# Shaping a minibinder for a Dyadobacter integrase

The target was a site-specific integrase from Dyadobacter.

Target sequence: MLTKSFTLLFYLKKRNNYVKGKLPIYMRLTVDSQRIEISTKRECEPEKWNSSAGRKNGVKEDVKLLNAYLDTLQSKVYDVHRQMIEAGRTVTAESVKNVLVGSAGKPKMILEIFQDHNDKMSRLVGTDFAPGTLERYKTSFEHTKEFIRYKYKTADLEIEKLDYDFIADYEFWMKAVRKCSHNTTMKYLSNFKKISLLCIVLAPF

Starting minibinder: QKYLVILNYDAEDDEDDEDDEEEIIEFIKSVAILLASYLQDDMGFEGDELIFFILQKNGNMYEVTVYFDEDGEIERITASKQ

The predicted pose of the binder on its target:
Amino acid sequence: MLTKSFTLLFYLKKRNNYVKGKLPIYMRLTVDSQRIEISTKRECEPEKWNSSAGRKNGVKEDVKLLNAYLDTLQSKVYDVHRQMIEAGRTVTAESVKNVLVGSAGKPKMILEIFQDHNDKMSRLVGTDFAPGTLERYKTSFEHTKEFIRYKYKTADLEIEKLDYDFIADYEFWMKAVRKCSHNTTMKYLSNFKKISLLCIVLAPF
Amino acid sequence: QKYLVILNYDAEDDEDDEDDEEEIIEFIKSVAILLASYLQDDMGFEGDELIFFILQKNGNMYEVTVYFDEDGEIERITASKQ
């Protein structure tokens, strides 16, 4: 009986015409001799990338965030692998990819998640949350809805389209268009940033 | 079921960890709502409680328990600094 190998590597995908700047980070899954590659949808400067560790060098917060995101992806891949073995499923590079894609195939929408959160918080007002807290989250929801309509011309937005440009444009919009103070703007951004935390590392034990 | 969670929370320009422990607890409970919803809706969790250990950027850790009623709705959330 042959022992199947299962390895995962993060690397920078170079282009033939590369001159300078950031390169996309890819995840390479190898099962026996079969190999697949999946975009992490993140980028790194080649001079800051540690190829043997498969992580970005540095101690600043943006580096820690990136590496935590890569840790989360790695954990998810190994969880899928373990689940497939326990279910007696055939493990190949393609079958693992298909499970990964299927488990993340339904798009999560920002305002749907936000509304669901606020509905659940509203049931806990009086015991676990002050009424003023719920009101701030409801206001943040309405501002987020207006901004998405303003910038993207849609009723809602897929959470995967959330990036640093979204946050920067939202902050500008609140200050320049809504005329919110800096402190008010930062409070609404803080509430919104919780919604983007769905990519945090979950490690059951 | 227990989970370790690392928060991406930037407090460099703010005194949150000095000012209002109650506000921090409410923030942590709000994060727990999002995590519980994800586990129920996307991962199929159906148990009576979920336990999260939430680690903030400043090194503070909170143990958070989400309790569910018979219908699977969040009934109560407890949180304490470790």

All structures and binding effects here were computed rather than measured, so they may be mistaken.

## The binder's helix and its flanks

The first variant was Glu26Thr + Ile33Val, both in the binder's helix. Glu26 had rested against target Phe129 and Thr133, hydrogen bonding to Thr133 and the Ala130 backbone, while Ile33 sat among target His117, Lys120, Met121 and Phe129. Predicted binding was weaker, so the starting design remained the template, the design on which new swaps were made. Thr26 kept only the Phe129 contact, and Val33 no longer reached Met121. Either shorter side chain could have been responsible.

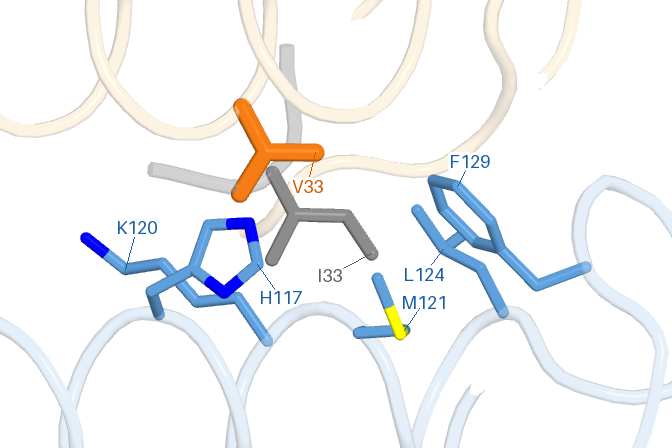
Ile33Val with target His117, Lys120, Met121, Leu124 and Phe129, showing the old side chain in gray, the new in orange and target residues in blue. In every panel, a dashed line is a polar contact in that particular model; only those that persist from model to model count as bonds in the text.

Lys29Arg + Ile74Asn changed a lysine that formed a salt bridge with target Asp128 and touched Phe129, along with a loop residue lying on target Leu124. The pair was predicted to be neutral and was set aside. Arg29 hydrogen bonded to the Asp128 backbone, and Asn74 made little contact. Binder Arg76 took up a salt bridge with Asp128, perhaps offsetting the losses.

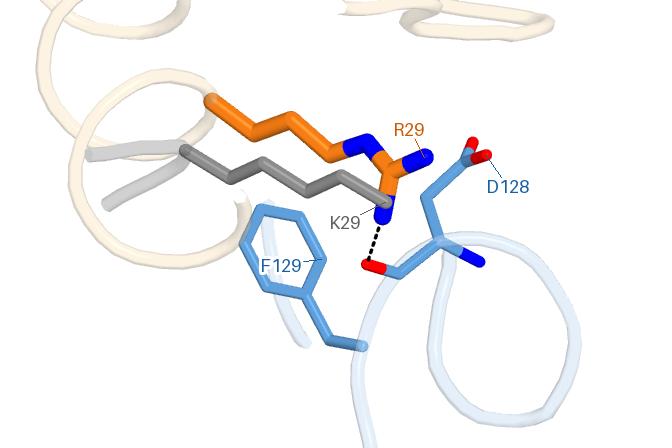
Lys29Arg beside target Asp128 and Phe129.

Next came Leu34Phe + Asp42Val. Leu34 had nestled against target His117, Lys194 and Ile195, and Asp42 had paired with target Lys108. This variant ranked about level with the template, which stayed. Phe34 met target Ile113 and Ile195, while Val42 gave up the salt bridge. New hydrophobic packing may have balanced the lost polar contacts.

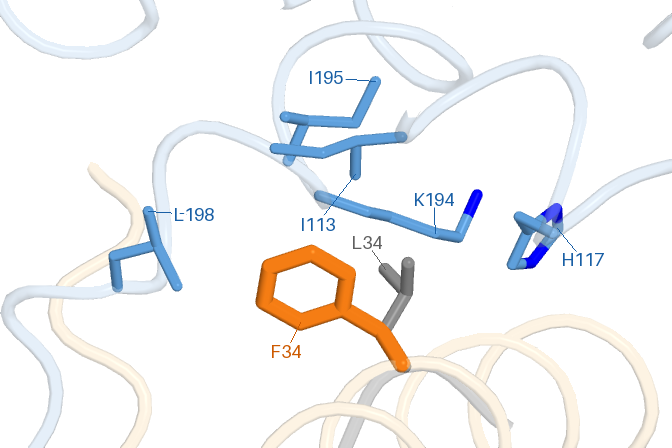
Leu34Phe among target Ile113, His117, Lys194, Ile195 and Leu198.

Gln1Val + Ile33Leu altered the binder's first residue, which grazed target Pro204, and the isoleucine in the target's Met121 and Phe129 pocket. The result was a predicted loss. Val1 made no lasting contact. Leu33 kept the same four partners, but binder Glu26 lost its packing and binder Ser30 lost its hydrogen bond to target His117. Leucine branches farther from the backbone than isoleucine, which may have changed how the helix sat.

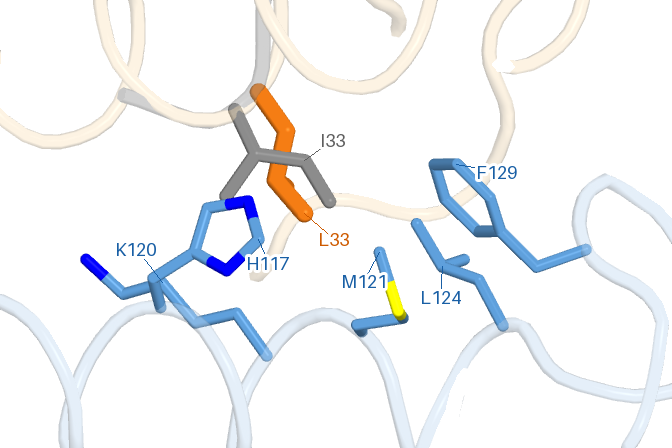
Ile33Leu with target His117, Lys120, Met121, Leu124 and Phe129.

In Asn8Trp + Arg76His, both original residues were peripheral, with Asn8 brushing target Leu197 and Arg76 brushing target Leu124 and Asp128. Predicted binding was essentially unchanged, and neither swap was kept. His76 hydrogen bonded to Asp128, while Trp8 still only skimmed Leu197, apparently burying little of its large ring.

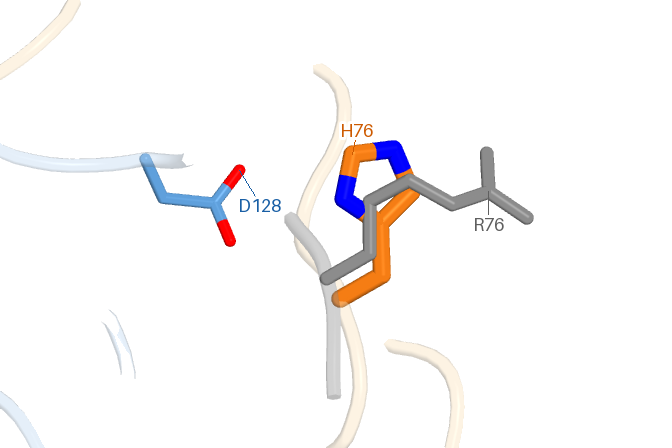
Arg76His next to target Asp128.

Ser30Leu + Ser37Trp + Ile77Arg put larger residues at three sites. Ser30 had hydrogen bonded to target His117 and Tyr137, and Ser37 to target Asp116 and Lys120. Ile77 had touched target Leu124 and bonded to Asp128 through its backbone. The variant was expected to be a far weaker binder. It could not be placed reliably on the target, so its contacts were unknown. Crowding where the small serines had fitted is plausible, though Arg77 could also have contributed.

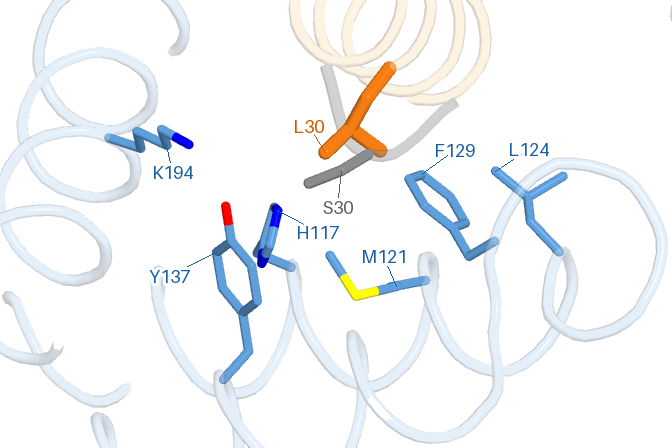
Ser30Leu amid target His117, Met121, Leu124, Phe129, Tyr137 and Lys194.

## The first strand and the helix face

Lys2Glu + Ser37Thr combined a swap in the binder's first strand, where Lys2 lay against target Phe205 and shared a backbone hydrogen bond with it, and a swap of the serine bonded to target Asp116 and Lys120. It was predicted to be beneficial and became the template. Glu2 kept both Phe205 contacts, and Thr37 bonded only to Lys120. Binder Asp41 no longer sat close to target Asp116, so relief of charge repulsion may have helped, but neither swap could be credited alone.

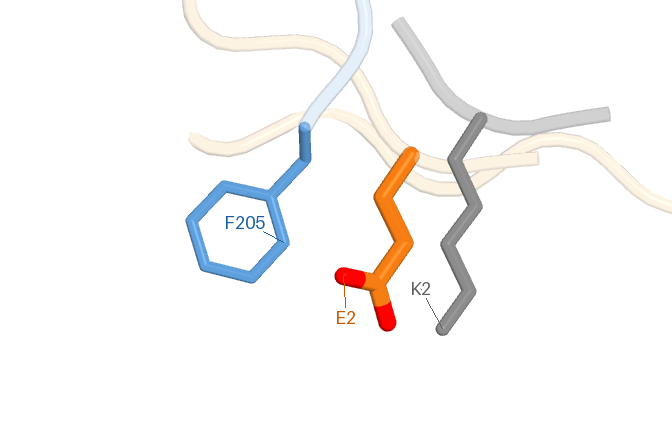
Lys2Glu alongside target Phe205.

Tyr3Trp + Ile33Leu + Met43Trp followed. Tyr3 had leaned on target Pro204, Ile33 had filled its pocket, and Met43 had no consistent partner. This combination ranked far lower than the new template. The binder shifted, Trp3 moved onto target Leu202, and Trp43 stayed out of contact. Leu33 kept its neighbors, but binder Ser30 lost its bond to target His117, and binder Asp41 again approached target Asp116. Together these changes suggested a less comfortably seated helix.

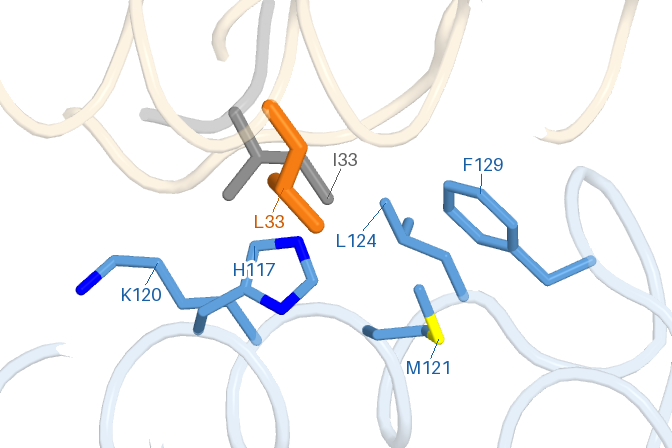
Ile33Leu surrounded by target His117, Lys120, Met121, Leu124 and Phe129.

Leu7Met + Glu26Arg + Ser30Leu replaced a leucine touching target Ile200, the glutamate bonded to target Ala130 and Thr133, and the serine bonded to target His117. The predicted loss was large, and no dependable binding arrangement emerged. Both variants containing Leu30 had ended this way, hinting that the site had little spare room. Arginine at 26 also could not accept hydrogen bonds as glutamate did, so the cause remained uncertain.

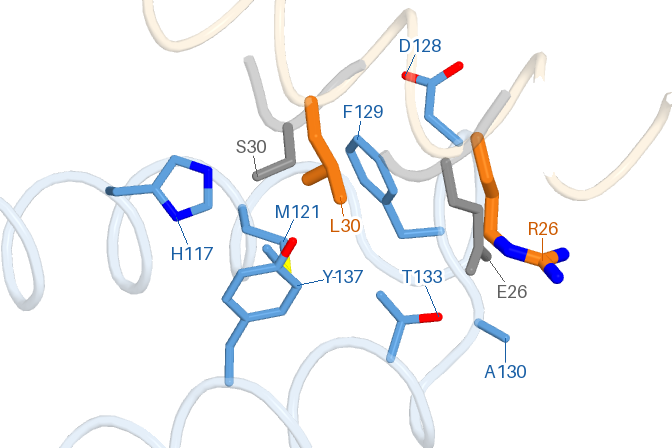
Ser30Leu and Glu26Arg with target His117, Met121, Asp128, Phe129, Ala130, Thr133 and Tyr137.

## Charged contacts along the helix

Glu2Lys + Asp42Tyr restored lysine opposite target Phe205 and replaced the aspartate paired with target Lys108. The swaps were predicted to be deleterious. Lys2 still touched Phe205 but lacked the backbone hydrogen bond, and Tyr42 only grazed target Asn98, Val101 and Lys108. Since an earlier variant had lost the same salt bridge without a net penalty, that loss may not have been the whole explanation.

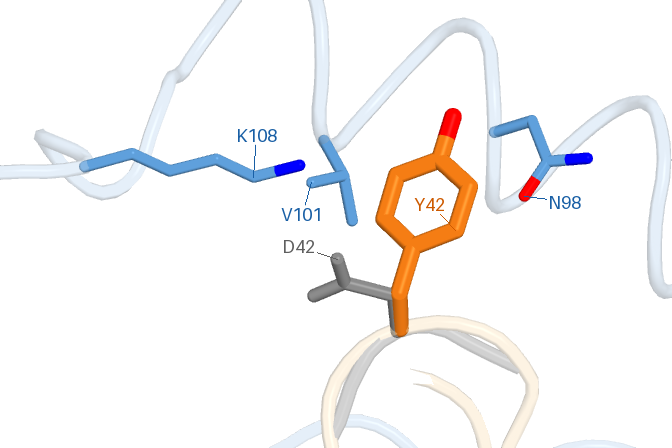
Asp42Tyr near target Asn98, Val101 and Lys108, with the old binder overlaid on the new pose.

Glu2Lys + Lys29Gln + Tyr38Asn changed the residues contacting target Phe205, Asp128 and Leu202, respectively. A weaker binder was expected from this set. The pose moved, although Lys2 kept its Phe205 contacts. Gln29 traded the salt bridge for a hydrogen bond to the Asp128 backbone, and Asn38 left Leu202 to bond with target Lys108. Both reversions to Lys2 had ranked lower, consistent with a preference for glutamate, but neither was tested alone.

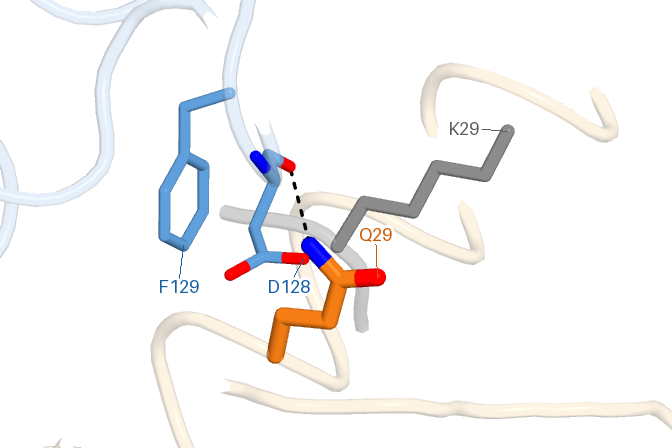
Lys29Gln facing target Asp128 and Phe129.

Glu26Asp + Met43Gln + Glu75Ser shortened the acid bonded to target Ala130 and Thr133. It also changed Met43, which had no regular partner, and Glu75, which skimmed target Leu124. The predicted effect was neutral, leaving the template in place. Gln43 and Ser75 contributed little contact, while Asp26 reproduced all of glutamate's interactions. Threonine had not done so, suggesting that the carboxylate mattered more than its exact reach.

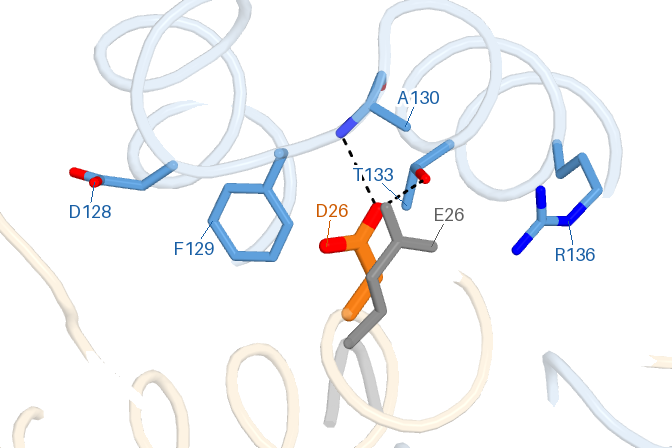
Glu26Asp with target Asp128, Phe129, Ala130, Thr133 and Arg136.

## Hydrophobic patches and the rim

Before Tyr9Gln + Tyr38Trp + Arg76His, Tyr9 lay against target Lys194 and Leu197, Tyr38 covered target Leu202, and Arg76 lightly touched target Leu124 and Asp128. The variant ranked about the same and was not adopted. Gln9 and Trp38 both lost the tyrosines' packing, while His76 again bonded to Asp128. Either those aromatic contacts were dispensable or the new bond compensated.

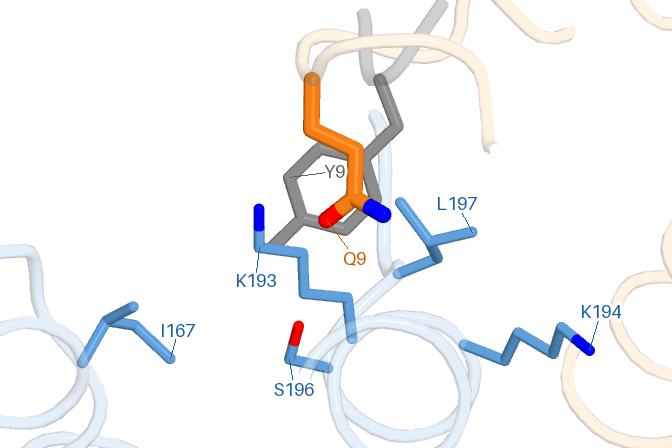
Tyr9Gln near target Ile167, Lys193, Lys194, Ser196 and Leu197.

Val5Asn + Tyr38Gln + Ile74Leu involved a strand valine loosely touching target Ile200, Val201 and Leu202, the tyrosine on Leu202, and a loop residue near target Arg123 and Leu124. Predicted binding was much weaker. In a shifted pose, Asn5 had no stable contact, Gln38 lay on target Leu202 and Phe205, and Leu74 reached target Lys120. Asparagine is more polar than valine and less suited to strands, so it may have unsettled this edge, though the swaps were not separated.

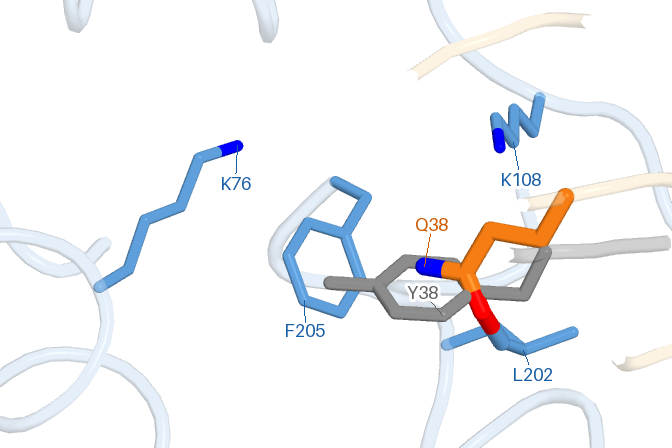
Tyr38Gln with target Lys76, Lys108, Leu202 and Phe205.

Ile33Leu + Glu75Ala revisited the isoleucine in the target's His117, Lys120, Met121 and Phe129 pocket, together with the glutamate bordering target Leu124. It ranked lower. Ala75 remained peripheral, Leu33 lost contact with His117, and binder Ser30 and Thr37 lost their hydrogen bonds to His117 and Lys120. Every Leu33 variant had broken that Ser30 bond and shown a predicted loss, pointing to a pocket sensitive to side-chain shape.

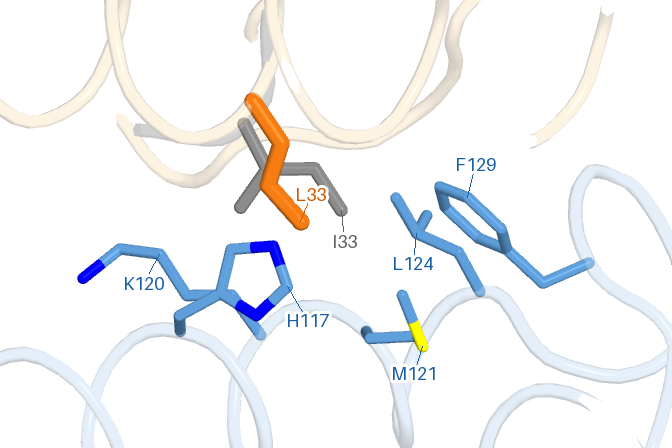
Ile33Leu against target His117, Lys120, Met121, Leu124 and Phe129.

Leu35Ala + Phe53Arg + Glu75Ile changed three outlying residues. Leu35 had grazed target Leu202, Phe53 had no persistent contact, and Glu75 had brushed target Leu124. A predicted gain made this the template, with all three swaps carried forward. The new side chains touched the target only lightly: Ala35 at Ile200 and Leu202, Arg53 at Phe205, and Ile75 at Leu124 and Asp128. Binder Ser30 gained a hydrogen bond to target Lys194, perhaps through subtle repacking, but the direct contacts did not explain the gain.

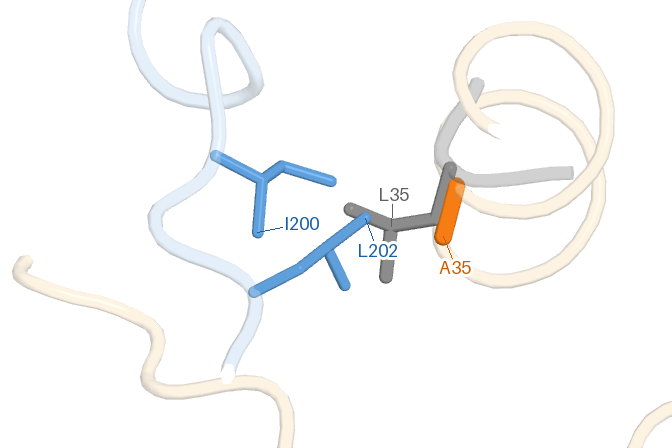
Leu35Ala beside target Ile200 and Leu202.

Glu12Ala + Tyr38Arg + Glu73Lys made the binder less negative. Glu12 had skimmed target Lys193, Tyr38 had rested on target Leu202, and Glu73 had formed a salt bridge with target Arg123. Predicted binding held steady, and the template was retained. Ala12 had no regular partner and Lys73 lost the bridge, while Arg38 still lay on Leu202. A new backbone hydrogen bond between binder Asn8 and target Cys199 may have evened things out.

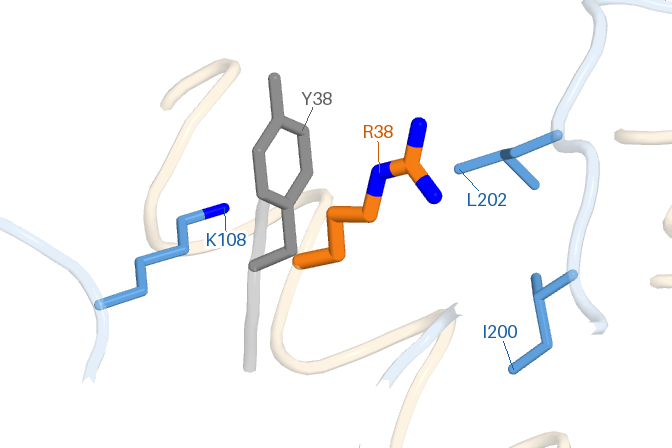
Tyr38Arg with target Lys108, Ile200 and Leu202.

Ile6Leu + Lys29Arg swapped a strand residue at the fringe of target Ile200 and Val201, and the lysine paired with target Asp128. This was predicted to be neutral and was not carried forward. Leu6 settled against Val201 and made a backbone hydrogen bond with it. Arg29 again exchanged the salt bridge for a bond to the Asp128 backbone, and binder Ser30 lost its bond to target Lys194, so gains and losses may have cancelled.

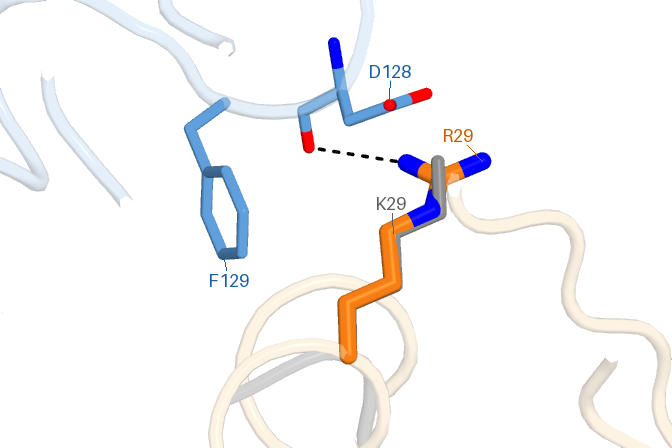
Lys29Arg by target Asp128 and Phe129, with the old binder overlaid on the new pose.

## The whole interface

The best design carried Lys2Glu + Leu35Ala + Ser37Thr + Phe53Arg + Glu75Ile and was expected to be a far stronger binder than the start.

Final sequence: QEYLVILNYDAEDDEDDEDDEEEIIEFIKSVAILAATYLQDDMGFEGDELIFRILQKNGNMYEVTVYFDEDGEIIRITASKQ

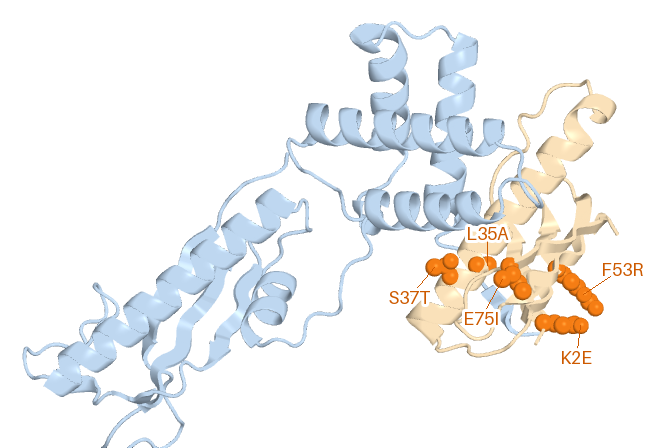
The final complex, with the target in pale blue, the binder in pale orange and side chains that differ from the start as orange spheres.

The predictions favored a closely fitted helix face. It had an acid at binder position 26 for target Ala130 and Thr133, a small serine at 30 for target His117 and Lys194, and isoleucine at 33 against target Met121 and Phe129. A hydrophobic residue at 34 covered target Ile195, and a small hydroxyl side chain at 37 reached target Lys120. Either lysine or arginine at 29 suited target Asp128.

Beside the helix, the favored design paired the backbone of binder positions 2 and 4 with target Phe205 and Ala203, kept valine at 5 on target Ile200, and covered target Leu124 with isoleucines at 74 and 77. Its predicted gains came in groups, Glu2 with Thr37 and Ala35 with Arg53 and Ile75, and both left the central residues in place.

Although swaps were never tested singly, the predictions argued against bulk at binder position 30, leucine or valine at 33, removing the acid at 26, tryptophan at 37, asparagine at 5 and a return to lysine at 2. They favored preserving the snug helix face and the strand pairing while varying the residues around them.